Nanobody substitutions against lumazine synthase

The target is 6,7-dimethyl-8-ribityllumazine synthase from Pseudomonadota.

Target sequence: MKKKILIISSSFYKDLEKNLLTSALKEIDKKLFDVNHFSVSGAYEIPQLLNILLKDKKYAFCIALGCIIKGETPHFDIISQSVSDKLLEISIKYNVPVSNGILNCNNFKQAEVRSDPKLKNKGGEAVLAALSVYNSIYKLK

Starting nanobody, numbered sequentially along the chain: QVQLQESGGGLVQAGGSLRLSCAASGSSIANFDYGWYRQAPGKQREFVAISEDEGIYYAGSVKGRFTISRDNAKNTVYLQMNSLEPEDTAVYYCNVAKGAKQYWGQGTQVTVSA

Predicted starting complex, target first:
Amino acid sequence: MKKKILIISSSFYKDLEKNLLTSALKEIDKKLFDVNHFSVSGAYEIPQLLNILLKDKKYAFCIALGCIIKGETPHFDIISQSVSDKLLEISIKYNVPVSNGILNCNNFKQAEVRSDPKLKNKGGEAVLAALSVYNSIYKLK
Amino acid sequence: QVQLQESGGGLVQAGGSLRLSCAASGSSIANFDYGWYRQAPGKQREFVAISEDEGIYYAGSVKGRFTISRDNAKNTVYLQMNSLEPEDTAVYYCNVAKGAKQYWGQGTQVTVSA
């Protein structure tokens, strides 16, 4: 039986979500993992859904994907920090790797470059980071 | 509000050069990031070059041959295209961005003959 992984993505910027998802899925071995993917309307909703799902379901690791762009919200720094802190808190609470692939960008061009699988590939890097933690846990067994 | 107008396209033989210009009006684009994109007949639009706060990035197919730049005094973005190949034939579009806001030009045709 394949291990399950969770991806929760923000659809606030749909083209950026698509780039991040493409990047992430390229780094996942479908022979080893089944991907459960959920899309939410914004980055702030990602920790909320993550906590709800982890109460009843087990995943090998979880990936959060999205973009928060400065200037769209006057509380950019506060929202970015709150989401990041909560993702780590949930990861520790449930003892499951949660990789933060939510990009905090100054503008759309920066987000485009970071999300593009052929450029900065941040969605793929998020998967590789979660895999690193996951594999370390397996070694301790 | 920013309006963009591309110019400098045309017909050129393989191995030749062109410089595309993207003149902005309405507001200064000095604080904007910018890029060039292209769409060949029957294909999807692809990025060509992007300049943003952390660097300048080129599509692999044009790296080393194309150069993106800006002249703030003229409120204009440029794409210098050297060593042109027939595969560079496309409509070229300029795009500028500040925050989440983007502005597109109408495009200029570049045709490279063998």

All structures and binding effects described here are computational predictions, with no experimental measurements behind them.

The first mutant, Ala97Ser in CDR3, leaves predicted binding essentially unchanged. Alanine only grazes the target's Lys109, and serine does the same, so the added hydroxyl appears to gain nothing. Nearby, the nanobody's Tyr37 and Asn95 stop packing against that lysine and its Gln102 loses a hydrogen bond to it, at no evident cost. The starting design remains the template, the best design so far, against which each mutant is compared.

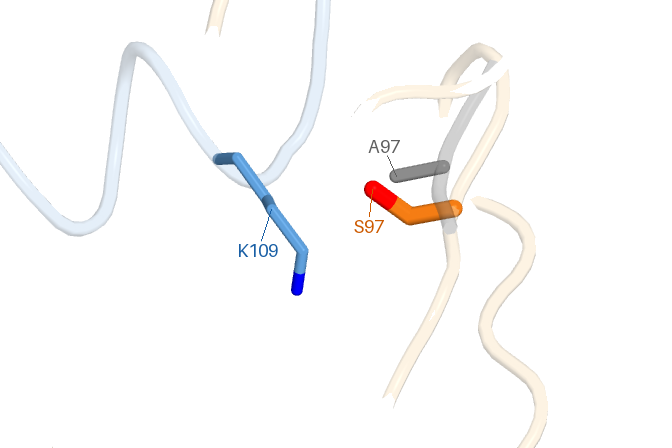
Ala97Ser beside target Lys109, with the old side chain in gray, the new one in orange and target residues in blue. In every panel, a dashed line is a polar contact in that particular model; some don't hold up in repeat predictions, and the text doesn't count them.

Ile50Asn, in CDR2, is predicted to diminish binding sharply. Isoleucine rests against Lys109, Glu112 and Val113 on a target helix, where the hydrocarbon portions of the charged side chains can join the valine to form a nonpolar surface. The mutant has no reliable pose, but a polar amide probably replaces neither the shape nor the greasy character of isoleucine.

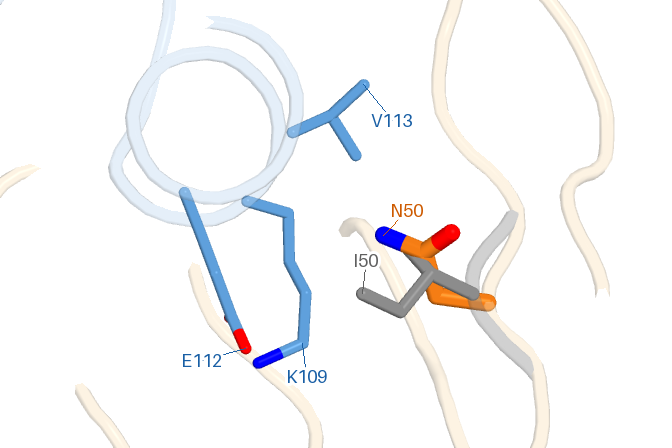
Ile50Asn laid onto the template's pose, with target Lys109, Glu112 and Val113.

With Glu54His, also in CDR2, predicted binding is much weaker. The glutamate forms a salt bridge with the target's Arg114, which histidine, lacking a negative charge, cannot reproduce. Losing that pairing is the likely cause, although the mutant cannot be placed on the target with confidence.

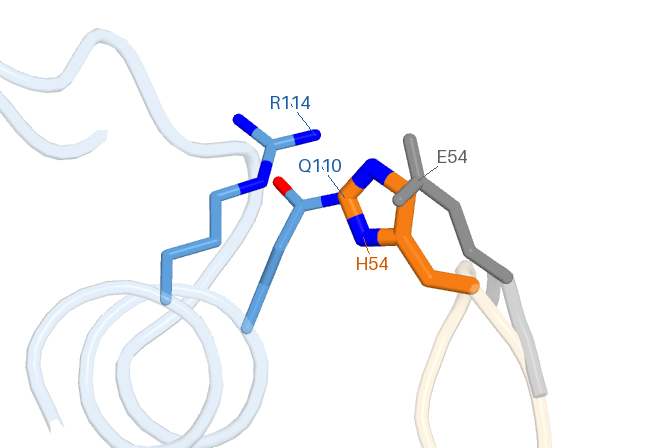
Glu54His superimposed on the template's pose, with target Gln110 and Arg114.

The CDR2 substitution Tyr57Asn is predicted to be very damaging. Tyrosine lies across the target's Val113, Leu119 and Lys120, spanning the helix and the loop that follows it. No dependable pose emerges with asparagine, which is presumably too small to stand in for the phenolic side chain.

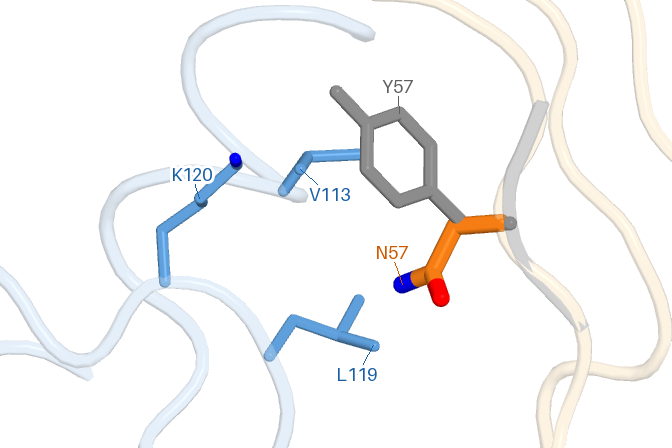
Tyr57Asn placed in the template's pose, with target Val113, Leu119 and Lys120.

Predicted binding is reduced by Asn95Glu in CDR3. The asparagine packs against the target's Lys109 and hydrogen-bonds to it. An acid might seem a natural partner for lysine, yet the mutant's pose is uncertain. One possibility is that the longer side chain overshoots a position where asparagine fits well.

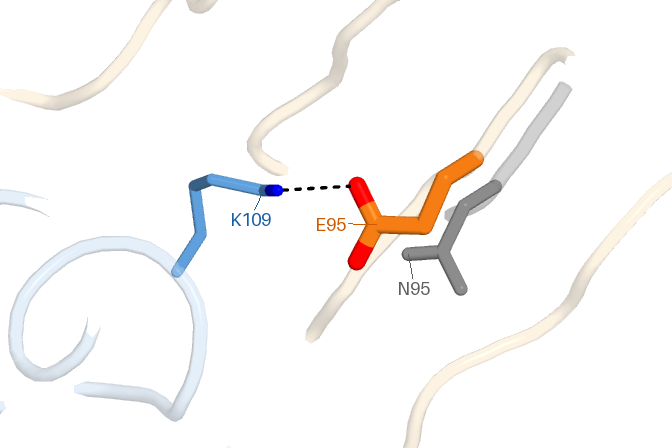
Asn95Glu next to target Lys109.

Tyr57Leu makes predicted binding far weaker, and the model does not settle on a convincing complex. Leucine is hydrophobic enough for the target's Val113 and Leu119, but it lacks the reach, flat ring and hydroxyl of tyrosine. Nonpolar character alone seems insufficient here.

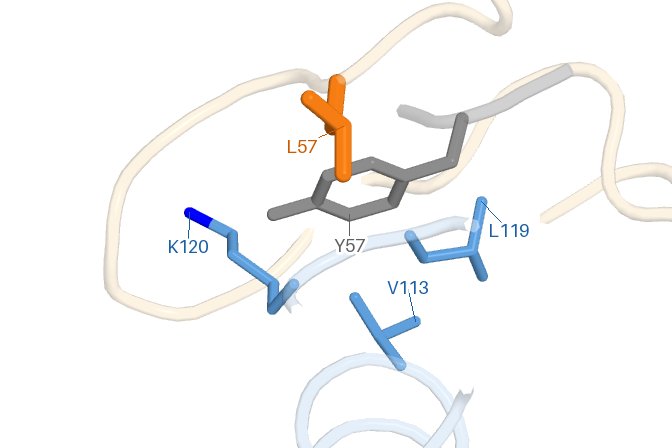
Tyr57Leu with target Val113, Leu119 and Lys120.

Ala100Ile, in CDR3, is predicted to boost binding greatly. Alanine touches only the target's Glu72, whereas isoleucine packs against Ile69, Gly71 and Glu72 and forms a backbone-to-backbone hydrogen bond with Lys70. The larger nonpolar side chain probably covers surface that a methyl group leaves exposed. Other nanobody residues adjust too: Asp53 gains a hydrogen bond to target Gln110, Ala97 packs against target Asn107, and Gly99 switches its backbone hydrogen bond from target Phe108 to Asn106. This mutant becomes the template.

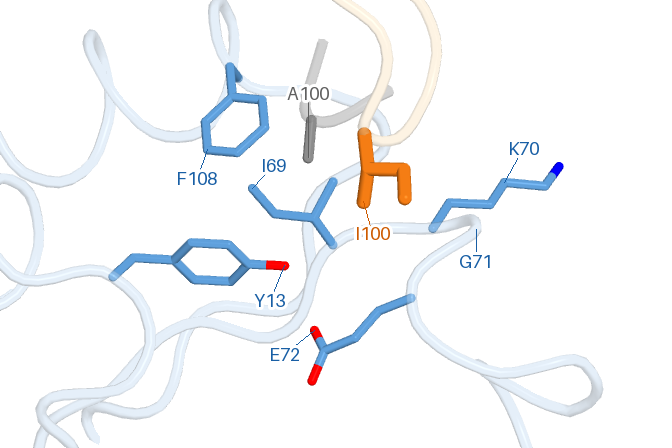
Ala100Ile among target Tyr13, Ile69, Lys70, Gly71, Glu72 and Phe108.

On the new template, Ile50Leu greatly reduces predicted binding. The isoleucine's packing against target Lys109, Glu112 and Val113 gives way to an uncertain pose. Leucine has the same size and similar hydrophobicity but branches one carbon farther from the backbone, which suggests that this site is selective for shape.

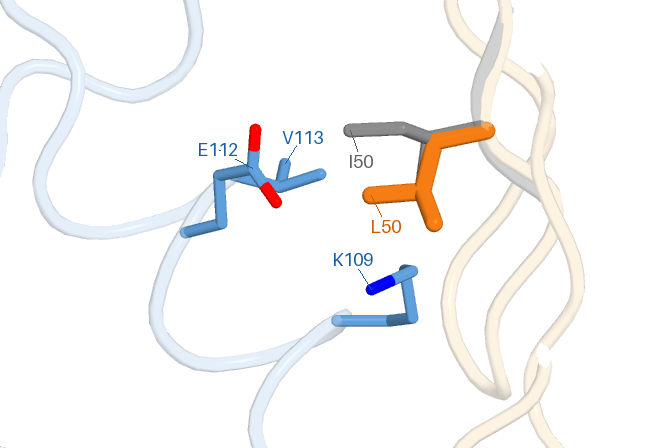
Ile50Leu laid onto the template's pose, with target Lys109, Glu112 and Val113.

For Ile100Glu, predicted binding is weaker. Glutamate still packs against the target's Ile69 and finds a hydrogen bond to Tyr13, but it gives up the contacts with Gly71 and Glu72 and the backbone bond to Lys70. The new polar interaction apparently does not repay those losses, and a negative charge near the target's Glu72 may add to the cost. The template keeps Ile100.

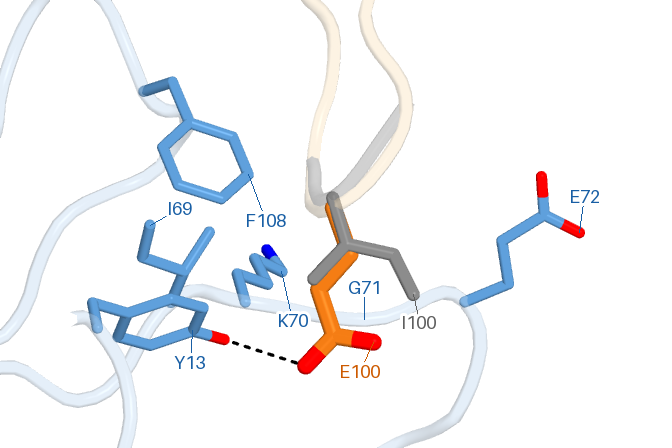
Ile100Glu among target Tyr13, Ile69, Lys70, Gly71, Glu72 and Phe108.

Tyr57Phe is predicted to be highly damaging. Phenylalanine packs against the same target residues as tyrosine, namely Val113, Leu119 and Lys120, and the nanobody's Glu54 even gains a salt bridge with Lys120. These contacts do not explain the result. Since the hydroxyl is the only chemical difference, it seems to matter, although no hydrogen bond from it to the target is evident.

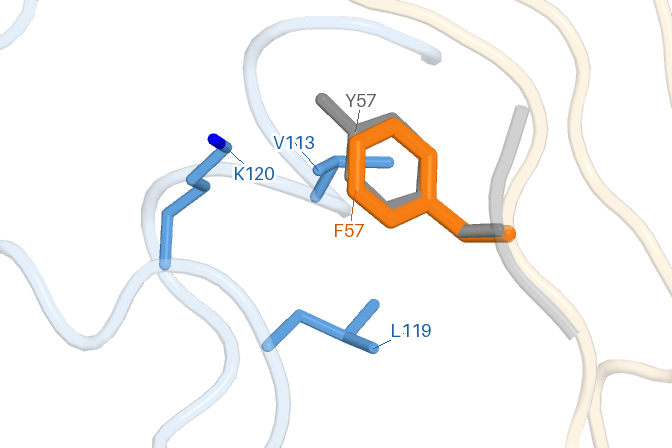
Tyr57Phe with target Val113, Leu119 and Lys120.

Predicted binding is greatly reduced with Glu52Asp in CDR2. The glutamate makes only glancing contact with the target's Gln110 and Val113, and the aspartate mutant cannot be positioned reliably. Such light contact hardly accounts for so large a change. With the charge preserved, side-chain length or an effect on the shape of CDR2 may be responsible.

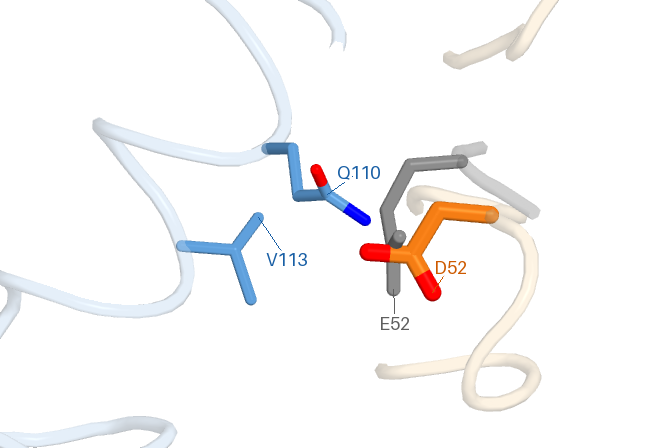
Glu52Asp beside target Gln110 and Val113.

Asn95Gln is predicted to diminish binding severely. Glutamine retains the amide with which asparagine hydrogen-bonds to the target's Lys109, yet it yields no trustworthy pose. Glutamine and glutamate both add a methylene, and both fare poorly, so excess length is a likelier problem than charge.

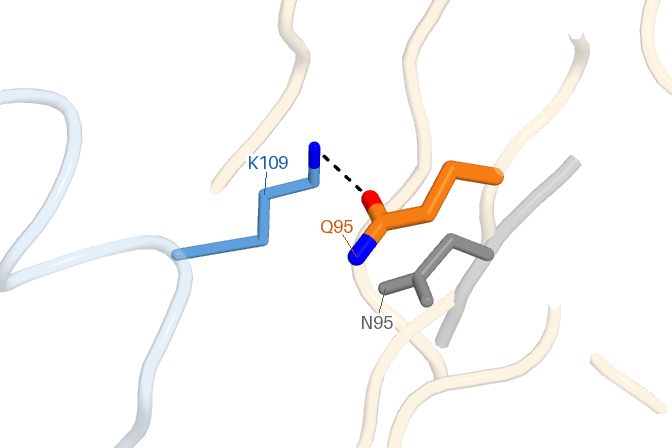
Asn95Gln next to target Lys109.

With Asp33Ala in CDR1, predicted binding is improved. Aspartate hydrogen-bonds to the target's Asn107 and packs against Asn107 and Lys109, while alanine keeps only the Lys109 contact. Around it, the nanobody's Glu52 now packs against target Lys109 and hydrogen-bonds to Gln110, its Asp53 trades a hydrogen bond to target Gln110 for one to Asn106, and its Ala97 loses contact with target Asn107. The smaller, neutral residue may let CDR2 settle more favorably, or spare the cost of partly burying a carboxylate. This mutant, carrying both Ala33 and Ile100, becomes the template.

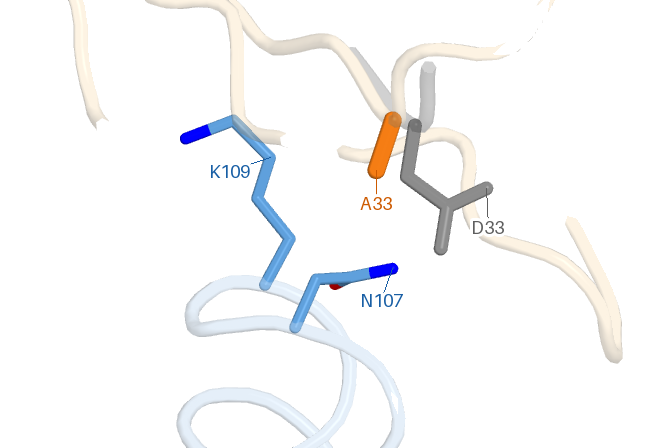
Asp33Ala with target Asn107 and Lys109.

The neighboring CDR1 substitution Phe32Tyr is predicted to be tolerated, with about the same binding as the template. Neither ring makes persistent contact with the target, so the extra hydroxyl presumably has no partner there. The template retains phenylalanine.

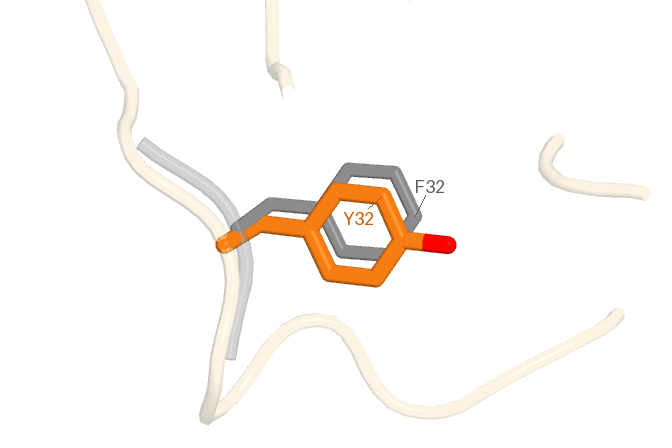
Phe32Tyr, with no target residue close enough to be drawn.

Ile50Val gives weaker predicted binding and is not carried forward. Valine still packs against the target's Lys109 and Val113 but no longer reaches Glu112, and a new contact between nanobody Ala97 and target Lys109 does not make up the difference. The penalty is milder than those seen with asparagine and leucine on earlier templates, plausibly because valine preserves isoleucine's branching and lacks only its terminal methyl group.

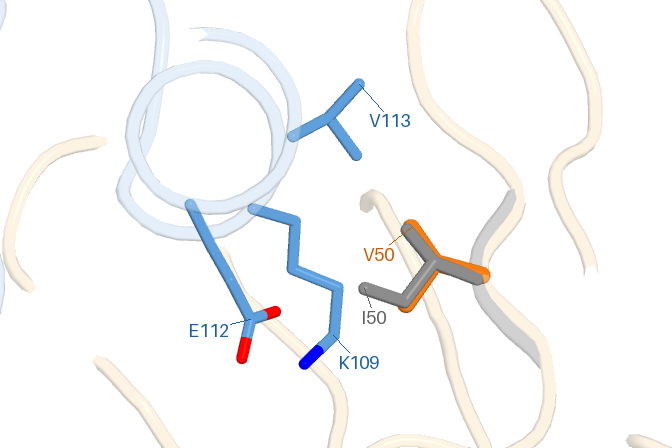
Ile50Val with target Lys109, Glu112 and Val113.

The best design overall combines Ala100Ile and Asp33Ala. Its predicted binding is much stronger than that of the starting nanobody, and its interface is modelled with moderate confidence.

Final sequence: QVQLQESGGGLVQAGGSLRLSCAASGSSIANFAYGWYRQAPGKQREFVAISEDEGIYYAGSVKGRFTISRDNAKNTVYLQMNSLEPEDTAVYYCNVAKGIKQYWGQGTQVTVSA

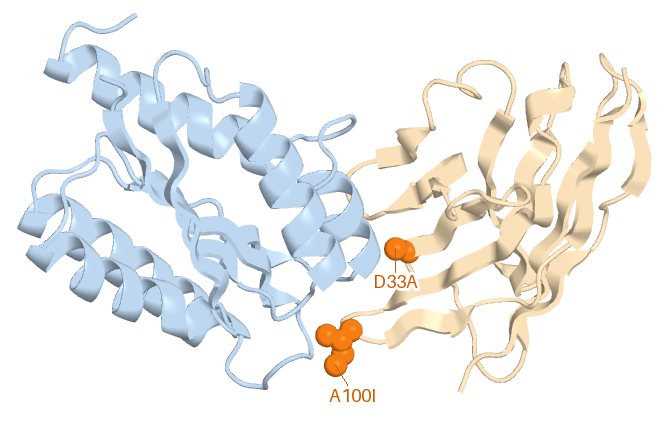
The final complex, with the target in pale blue, the nanobody in pale orange and the substituted side chains, Ala33 and Ile100, as orange spheres.

The predictions favor a binder that fits closely around the target helix running from Phe108 to Arg114, with Lys109 at the center. On the nanobody, they favor a short amide at position 95 to bond with that lysine, isoleucine at 50 to cover it together with target Glu112 and Val113, and glutamate at 54 to pair with target Arg114. Position 57 prefers a complete tyrosine over target Val113, Leu119 and Lys120, and position 52 prefers glutamate to aspartate beside target Gln110. The improvements come from a bulky nonpolar side chain at 100, against target Ile69, Gly71 and Glu72, and a small neutral one at 33.

Other nanobody contacts in the final model were not tested by substitution: Tyr37 with target Lys109 and Glu112, Phe47 with Leu119, Asp53 with Asn106, Gln102 with Phe108, and the Gly99 backbone with both Asn106 and Phe108. Adding a hydroxyl at 32 or 97 makes little predicted difference. The predictions argue against an acid at 33 or 100, a longer side chain at 95, a shorter one at 52, and removal of the charge at 54. They also disfavor even conservative replacements of Ile50 and Tyr57, where a similar side chain is not enough to preserve predicted binding.